A nanobody against a DUF6086 family protein

A leucine on a helix of the target, a DUF6086 family protein from an unclassified Undibacterium, lay against valine, phenylalanine and leucine side chains of the starting nanobody. All structures and binding effects described here were computed, and none was measured.

Target sequence: MGYWIGIGDKSIWQPSLTIGKLFIAQIRVMENVLKLESGFVEQASDMFDIHEDQLNVFIAKLCEFQTESRHVVLKSQLLPTLAIMIELFKRVNSGNFEKLLVSEELLAISAEVSKSMPS

Starting nanobody: EVQLVESGGGLVQPGGSLRLSCAASGRTSDIYVMGWFRQAPGKGRELVASIWRKSGSTYYPDSVEGRFTISRDNAKRMVYLQMNSLRAEDTAVYYCAAYVVFSPSSSELYWGQGTQVTVSS

Folding the sequences together gives this model.
Amino acid sequence: MGYWIGIGDKSIWQPSLTIGKLFIAQIRVMENVLKLESGFVEQASDMFDIHEDQLNVFIAKLCEFQTESRHVVLKSQLLPTLAIMIELFKRVNSGNFEKLLVSEELLAISAEVSKSMPS
Amino acid sequence: EVQLVESGGGLVQPGGSLRLSCAASGRTSDIYVMGWFRQAPGKGRELVASIWRKSGSTYYPDSVEGRFTISRDNAKRMVYLQMNSLRAEDTAVYYCAAYVVFSPSSSELYWGQGTQVTVSS
């Protein structure tokens, strides 16, 4: 049994139960830090709908936060979740939004984790 | 709504320089980040420079770092790309892009029409 994260009837990501719980918990912490809704909305147990307009703004804020910081600890804490978020953003959007918001290094990390992110 | 208009493209010899300009109009105060992309024939668009409106922080991929410089003039609503030490592989259509956040749940990516840069001996 795992999580379902999608838009309408379209599955975007189906992580394992453990990975899904961890990811959503991290997102909720980041929502509190940024004082901003992420667009991940619980529909039912272990099922989340992505509200694209909120997600797009949330990712832009996270990317700004990551880019502006000079604190190695903060950047290290954000990186794993942000890499997953960038892949989800790419799956939700048809443009090249992520390339404007993130470095090639982060895009490469995101591409590597995407290989283990079944939709 | 935001509109972007590029200018400054042209033909230049290898080793030469060009400066591209991007004029932004409309709701430009809501721009988060602006950048330049390029697209060579048969290839996808690739980022060559970006600049965050609030901090002025910049980013460049390795292929152009040290040769290209992005800058801005917020009062004139302009973003510039100074391209030095140009090479044949820099030949492409260059596009200005802006990511604009209107509210916590409203954002959009805008593109200019593009300007051709050709590096040829």
């Amino acid at each position: 049994m795992g999580y379902w994260i999608g838009i309408g009837d379209k599955s975007i990501w189906q992580p394992s139960l453990t990975i899904g719980k961890l990811f959503i918990a991290q997102i909720r912490v980041m929502e509190n830090v940024l004082k901003l809704e992420s667009g991940f909305v619980e529909q039912a147990s272990d099922m989340f709908d992505i509200h694209e307009d909120q997600l797009n703004v949330f990712i832009a804020k996270l990317c700004e936060f990551q880019t502006e910081s000079r604190h190695v600890v903060l950047k290290s804490q954000l990186l794993p979740t942000l890499a997953i978020m960038i892949e989800l953003f790419k799956r939700v959007n048809s443009g090249n939004f992520e390339k404007l918001l993130v470095s090639e290094e982060l895009l490469a990390i995101s591409a590597e984790v995407s290989k283990s992110m079944p939709s | 709504e935001v509109q972007l208009v590029e200018s400054g493209g042209g033909l230049v010899q290898p080793g030469g320089s060009l400066r591209l300009s991007c004029a932004a109009s409309g709701r430009t105060s809501d721009i988060y980040v602006m950048g330049w992309f390029r697209q060579a024939p048969g290839k996808g668009r690739e980022l060559v420079a970006s600049i965050w409106r609030k901090s002025g922080s910049t980013y460049y991929p390795d292929s152009v770092e040290g040769r290209f410089t992005i800058s801005r003039d917020n009062a004139k609503r302009m973003v510039y790309l100074q391209m030095n030490s140009l090479r044949a592989e820099d030949t492409a259509v260059y596009y200005c892009a802006a990511y604009v956040v209107f509210s916590p749940s409203s954002s959009e990516l805008y593109w200019g029409q593009g300007t051709q840069v050709t590096v040829s001996s």

Numbering runs sequentially along each chain, not by an antibody scheme. The leucine was target L100, met by binder V33, F37 and L47. The binder's CDR2 loop lay against target C63, E64, T67 and E68, while CDR3 reached target L36, N56, V57 and A60. Each round edited the running best, initially this design.

Round 1 combined R53V in CDR2 with V101I in CDR3. The arginine had no steady contact, and the valine rested on target V57. In this variant, predicted recognition of the target was better, and both edits were carried forward. Binder V53 also lacked a partner, while I101 stayed on target V57. Binder Y32 gained a hydrogen bond to target E64, though binder W52 left target T67 and binder D62 approached the like charge of target E104. Isoleucine may have filled the space better, but neither edit was isolated.

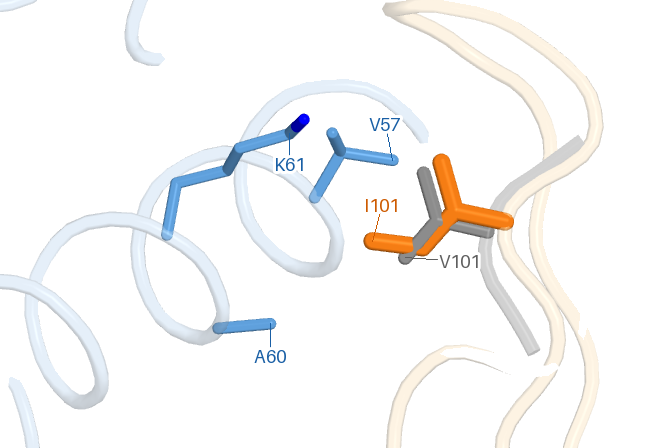
Binder edit V101I beside target V57, A60 and K61, with the old side chain gray, the new one orange and target residues blue. Dashes in these pictures mark polar contacts in a single prediction; some don't hold up in repeat predictions, and the text doesn't count them.

Round 2 paired S50Y in CDR2 with Y99L in CDR3. The serine grazed target L100, while the tyrosine lay against target A60 and F97 and hydrogen-bonded to the backbone of N56. The pair weakened predicted binding and was dropped. Binder Y50 bonded to the backbone of target L101 and pressed on L101 and V102, but binder L99 only brushed target A60. The nanobody shifted, and its V33 and F37 lost target L100, suggesting that the new contacts came at the expense of better ones.

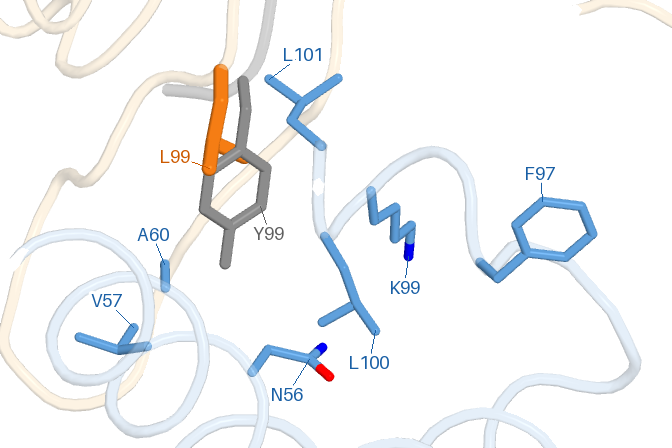
Binder edit Y99L among target N56, A60, F97 and L101.

Round 3 introduced G35R in CDR1 and S107D in CDR3. The glycine lightly touched target L100, and the serine target N56 and V57. Relative to the running best, the variant was predicted to bind far worse. It could not be placed reliably on the target. An arginine may have crowded target L100 with bulk and charge, though the aspartate could also have contributed.

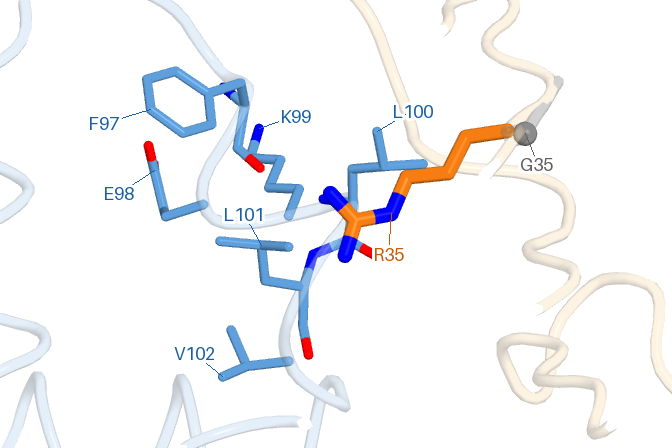
Binder edit G35R, overlaid on the earlier pose, near target K99, L100 and L101.

Round 4 tried I101M and S105K. The isoleucine sat on target V57, and the serine skimmed target D53, Q54 and V57. These CDR3 edits in the binder greatly weakened modelled binding. Methionine kept the V57 contact, while lysine only grazed target D53, forming no salt bridge. Binder Y99 gained target L101, but binder P104 lost target L36, so the loop may have been less well seated.

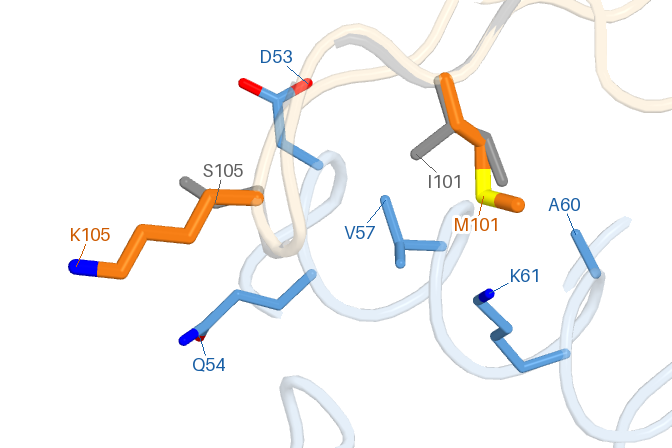
Binder edits I101M and S105K beside target D53, Q54, V57 and K61.

Round 5 made I101L alone, again changing the residue on target V57. With this edit, predicted binding suffered badly, and no dependable bound arrangement emerged. Leucine matches isoleucine in size but branches one carbon farther from the backbone, so shape evidently mattered here beyond hydrophobicity.

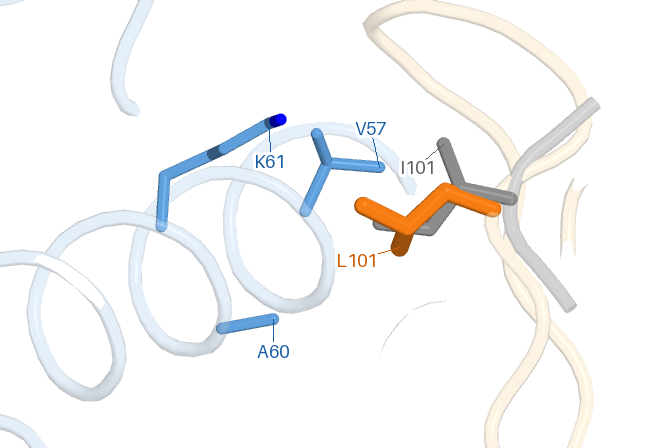
Binder edit I101L beside target V57, A60 and K61.

Round 6 combined S50V, at the edge of target L100, with I101Y, at the contact with target V57. In this variant, computed recognition was far poorer, and the nanobody's position was uncertain. An aromatic ring may have been too large against the helix, although the valine's share was unknown.

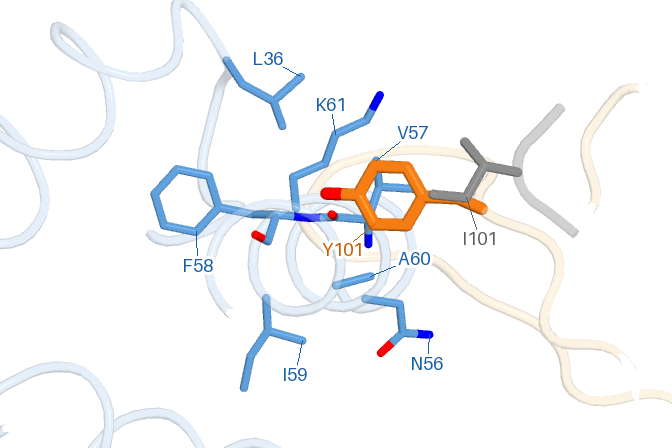
Binder edit I101Y, overlaid on the earlier pose, near target L36, V57, A60 and K61.

Round 7 tested Y99F, removing the hydroxyl that bonded to the backbone of target N56. The edit had essentially no effect on predicted binding and was not adopted. Phenylalanine still lay against target A60 and F97, which suggested that the ring did most of the work.

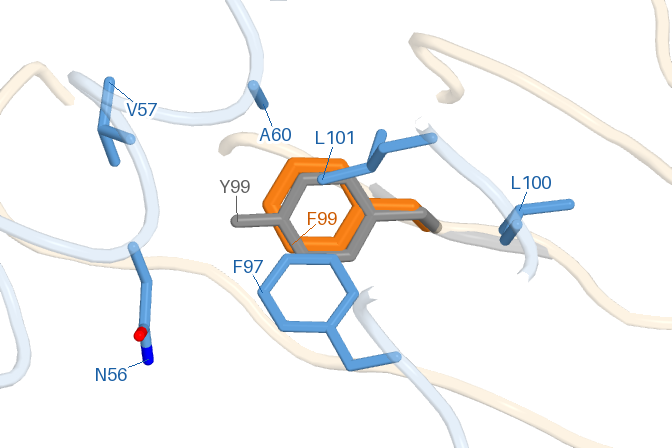
Binder edit Y99F among target N56, A60 and F97.

Round 8 made S107G and L109Y in CDR3. The serine brushed target N56 and V57, and the leucine leaned on target F97. Relative to the running best, the pair was expected to bind far worse. Glycine only grazed V57, and tyrosine met target L100 instead of F97. Binder S55 settled against target E68, which lost its hydrogen bond from binder S57. A looser loop or a poorly fitting ring could have been responsible.

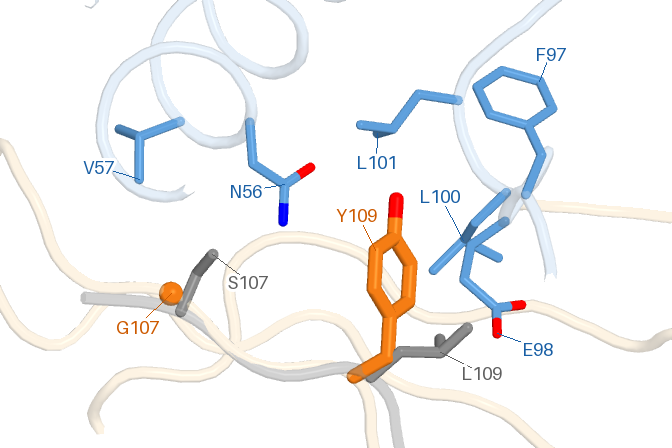
Binder edits L109Y and S107G near target N56, V57, F97 and L100.

Round 9 joined S50A to P104F. The serine lay at the fringe of target L100, and the proline rested on target L36. These CDR2 and CDR3 edits in the binder sharply weakened predicted binding, leaving no trustworthy model of the complex. Replacing the compact, rigid proline may have altered the turn of CDR3, but the two effects could not be separated.

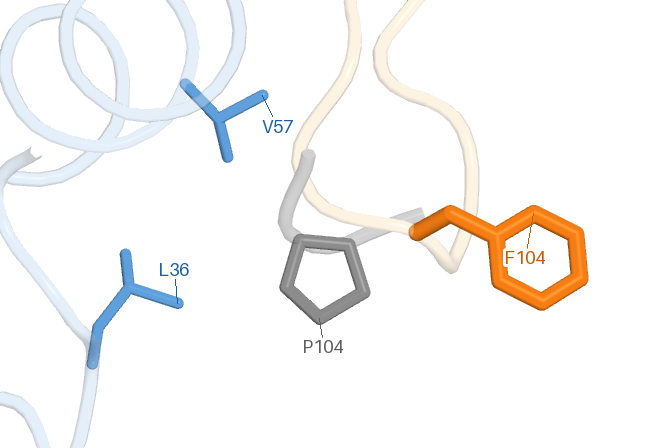
Binder edit P104F, overlaid on the earlier pose, beside target L36 and V57.

Round 10 tried S105T, where serine skimmed target D53, Q54 and V57. With this edit, predicted binding was about the same, and the running best stood. Threonine made firmer contact with target Q54, apparently too small a gain to matter.

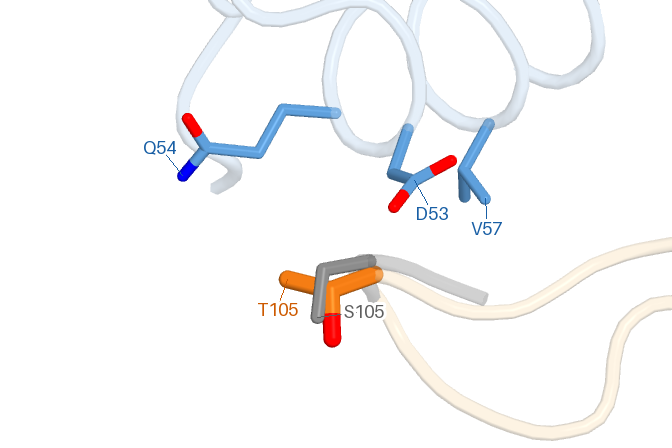
Binder edit S105T beside target D53, Q54 and V57.

Round 11 combined G35P, next to target L100, with Y99G, where tyrosine engaged target N56, A60 and F97. In this variant, modelled recognition was far poorer, with no reliable placement. Deleting the ring probably left a hollow, and proline may have distorted the binder strand facing L100.

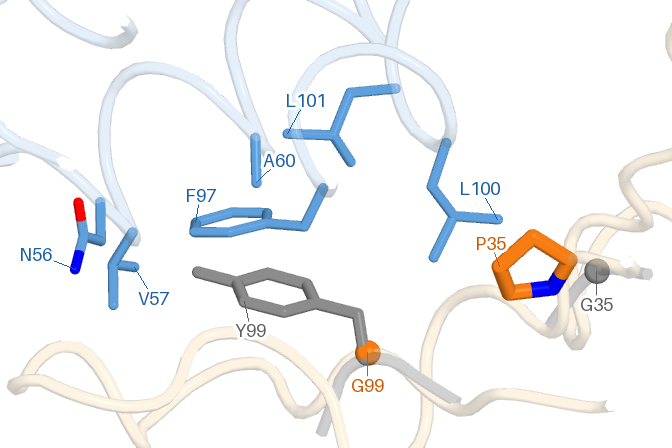
Binder edits Y99G and G35P, overlaid on the earlier pose, near target N56, A60, F97 and L100.

Round 12 paired Y32I in CDR1 with E108D in CDR3. The tyrosine lay along target A60, K61 and E64 and hydrogen-bonded to E64, whereas binder E108 had no steady partner. The pair improved predicted binding and became part of the running best. Isoleucine kept only A60, and the aspartate made no lasting contact. Binder W52 regained target T67, and binder K54 and S55 pressed on target E68. Binder L47 left target L100, however, and hydrogen bonds from binder R45 and S55 to target K99 and E68, respectively, disappeared. A smaller residue at position 32 may have let CDR2 settle closer, but these mixed changes gave no clear explanation.

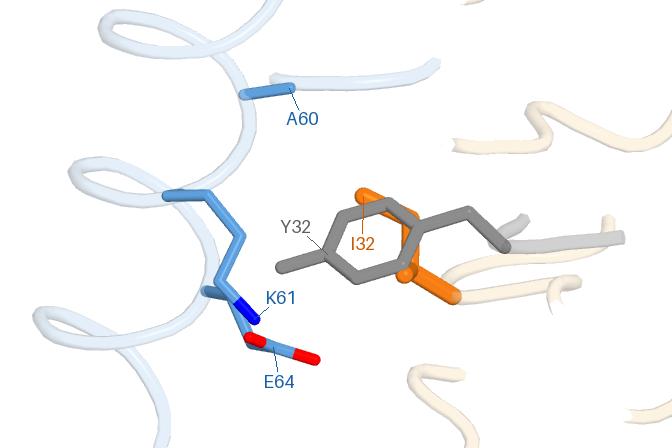
Binder edit Y32I beside target A60, K61 and E64.

Round 13 made G35M alone, at the glycine bordering target L100. Relative to the running best, it was predicted to bind far worse, and no convincing complex formed. Since methionine is uncharged and flexible, bulk alone was probably enough to deny the target's leucine its room.

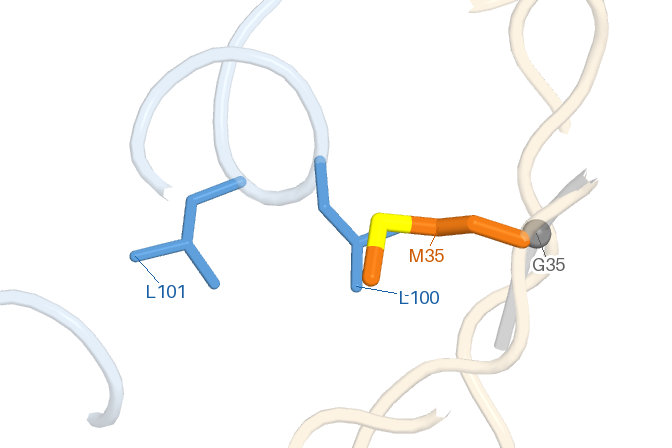
Binder edit G35M, overlaid on the earlier pose, beside target L100 and L101.

Round 14 introduced I32V and S105P. The isoleucine touched target A60, and the serine lightly met target D53, Q54 and V57. These CDR1 and CDR3 edits in the binder greatly weakened computed binding. Valine had no steady contact, while proline pressed on D53 and V57. Binder P104 lost target L36, and binder K54 lost its packing against target E68. The shorter valine or the stiffness of consecutive prolines may have been the cause.

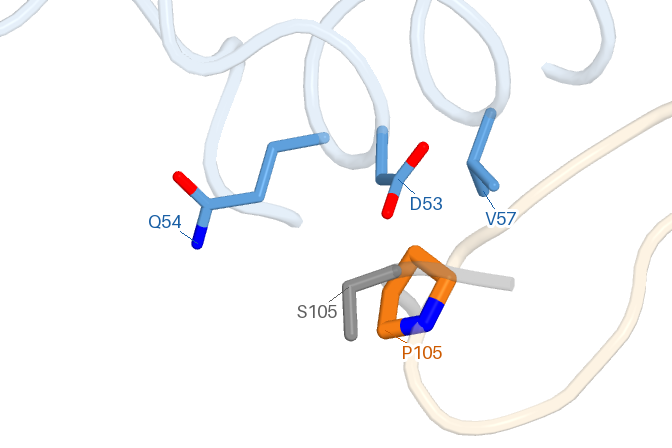
Binder edit S105P beside target D53, Q54 and V57.

Round 15 combined Y59F in CDR2 with I101V. The tyrosine rested on target S103 and bonded to the backbone of E104, and the isoleucine now spanned target V57 and K61. With these edits, predicted binding was largely unaffected, and neither was kept. Phenylalanine had no steady contact, valine retained only V57, and binder I32 gained target E64. The lost contacts were apparently minor or compensated.

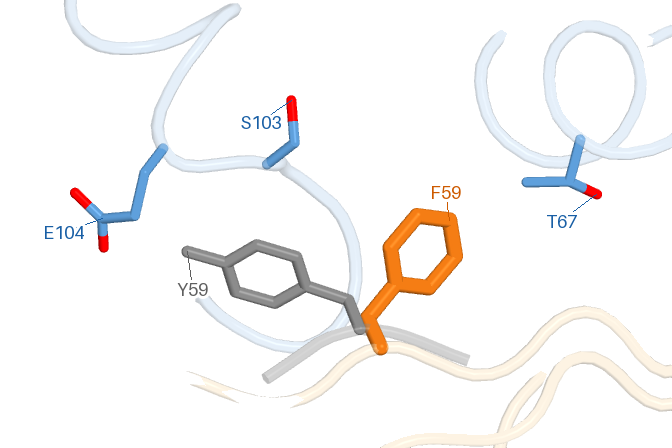
Binder edit Y59F near target T67, S103 and E104.

Round 16 tried V33I in CDR1 and W52F in CDR2. The valine met target L100, and the tryptophan covered target C63, E64, T67 and L101. In this variant, predicted recognition was far poorer. Isoleucine reached target L100 and L101, but phenylalanine kept only E64 and T67. Target E104 gained a hydrogen bond from binder Y59 and a like-charged neighbour in binder D62. The smaller ring's reduced coverage was a plausible cause, though it was not tested alone.

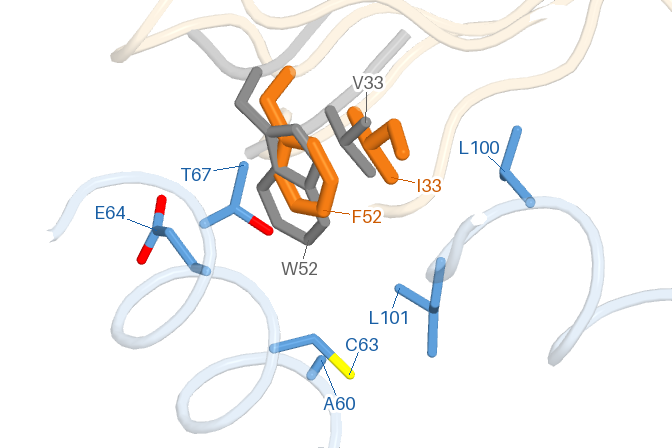
Binder edits W52F and V33I among target C63, E64, T67, L100 and L101.

Round 17 made I32L, at the contact with target A60, and G35L, beside target L100. The pair severely weakened predicted binding, and the bound position could not be resolved. Crowding at binder position 35 would fit the earlier substitutions there, leaving the effect of I32L unknown.

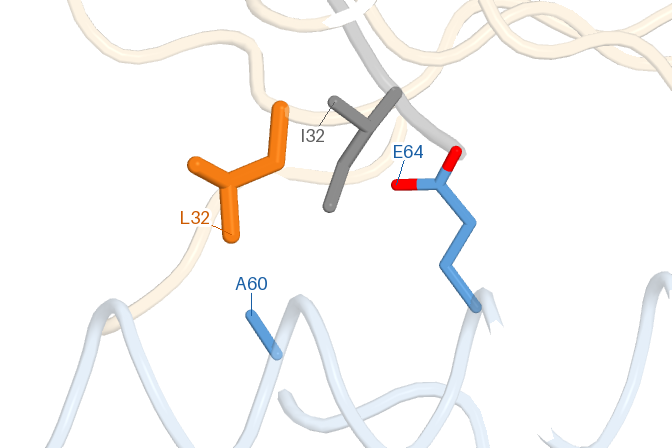
Binder edit I32L beside target A60 and E64.

Round 18 applied Y99F to the current design, in which the tyrosine lay against target A60, F97 and L101 and no longer bonded to N56. Relative to the running best, the variant was predicted to bind better, and the edit was kept. Phenylalanine met target A60, E98 and L101. Binder S107 gained a hydrogen bond to target N56, binder L47 returned to target L100, and binder L109 moved from target F97 to E98. A hydroxyl without a partner is costly to bury, which may explain why an edit that was neutral in round 7 helped here.

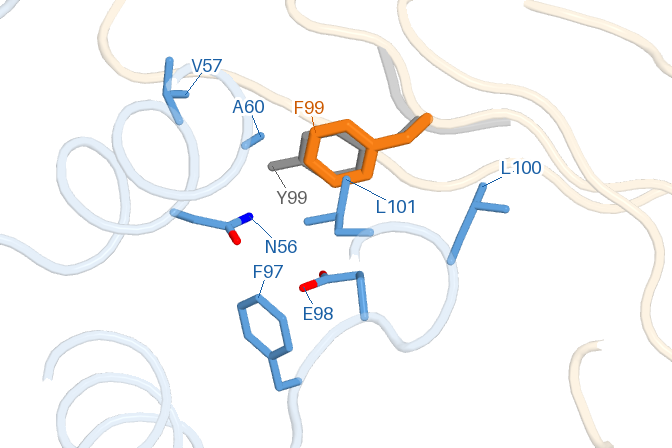
Binder edit Y99F among target N56, A60, E98 and L101.

Round 19 tested S107A, at the serine now bonded to target N56. This CDR3 edit in the binder weakened predicted binding and was dropped. Alanine only grazed target V57. Binder F99 and L109 slid from target E98 back to F97, and binder L47 lost target L100. The serine's hydrogen bond had probably helped hold that wider arrangement together.

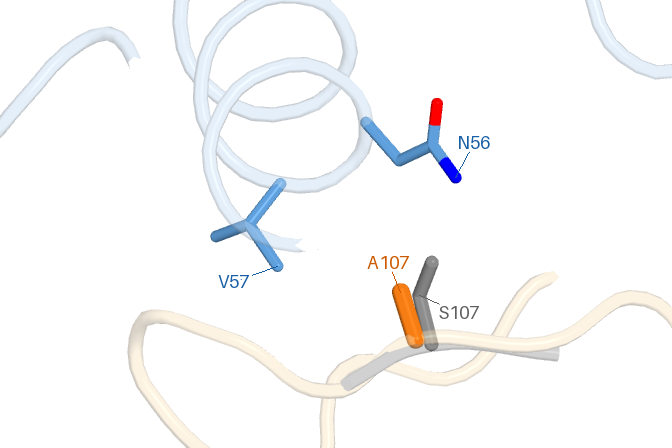
Binder edit S107A beside target N56 and V57.

The best design overall came from round 18. It carried Y32I, R53V, Y99F, V101I and E108D and was predicted to bind far better than the start, with a confidently modelled interface.

Final nanobody: EVQLVESGGGLVQPGGSLRLSCAASGRTSDIIVMGWFRQAPGKGRELVASIWVKSGSTYYPDSVEGRFTISRDNAKRMVYLQMNSLRAEDTAVYYCAAFVIFSPSSSDLYWGQGTQVTVSS

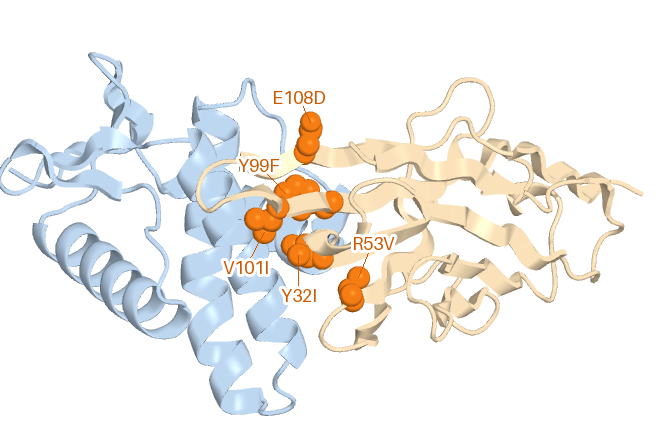
The final complex, with the target pale blue, the binder pale orange and side chains that differ from the start as orange spheres.

For this target, the predictions favored a hydrophobic cradle of binder V33, F37 and L47 around target L100, with glycine at binder position 35 leaving room. They favored a broad ring, binder W52, across target C63, E64, T67 and L101, and an aromatic ring at binder position 99 against target A60, preferably phenylalanine once the hydroxyl had no target partner. Binder position 101 suited isoleucine or valine, both branched close to the backbone, on target V57. Binder I32 on target A60, P104 on target L36 and L109 on target E98 completed the packing, although these, like W52, were only changed in paired edits.

Among polar contacts, the predictions best supported the hydrogen bond from binder S107 to target N56. The final model also joined binder K54 to target E68 by a salt bridge and binder S55 to target T67 by a hydrogen bond, neither tested directly. The clearest things to avoid were bulk at binder position 35, leucine at 101 and loss of the hydroxyl at 107. Variants with no ring at 99, a smaller ring at 52, a replacement for serine at 50, methionine or tyrosine at 101, or lysine or proline at 105 were also predicted to bind worse, though each carried a second edit.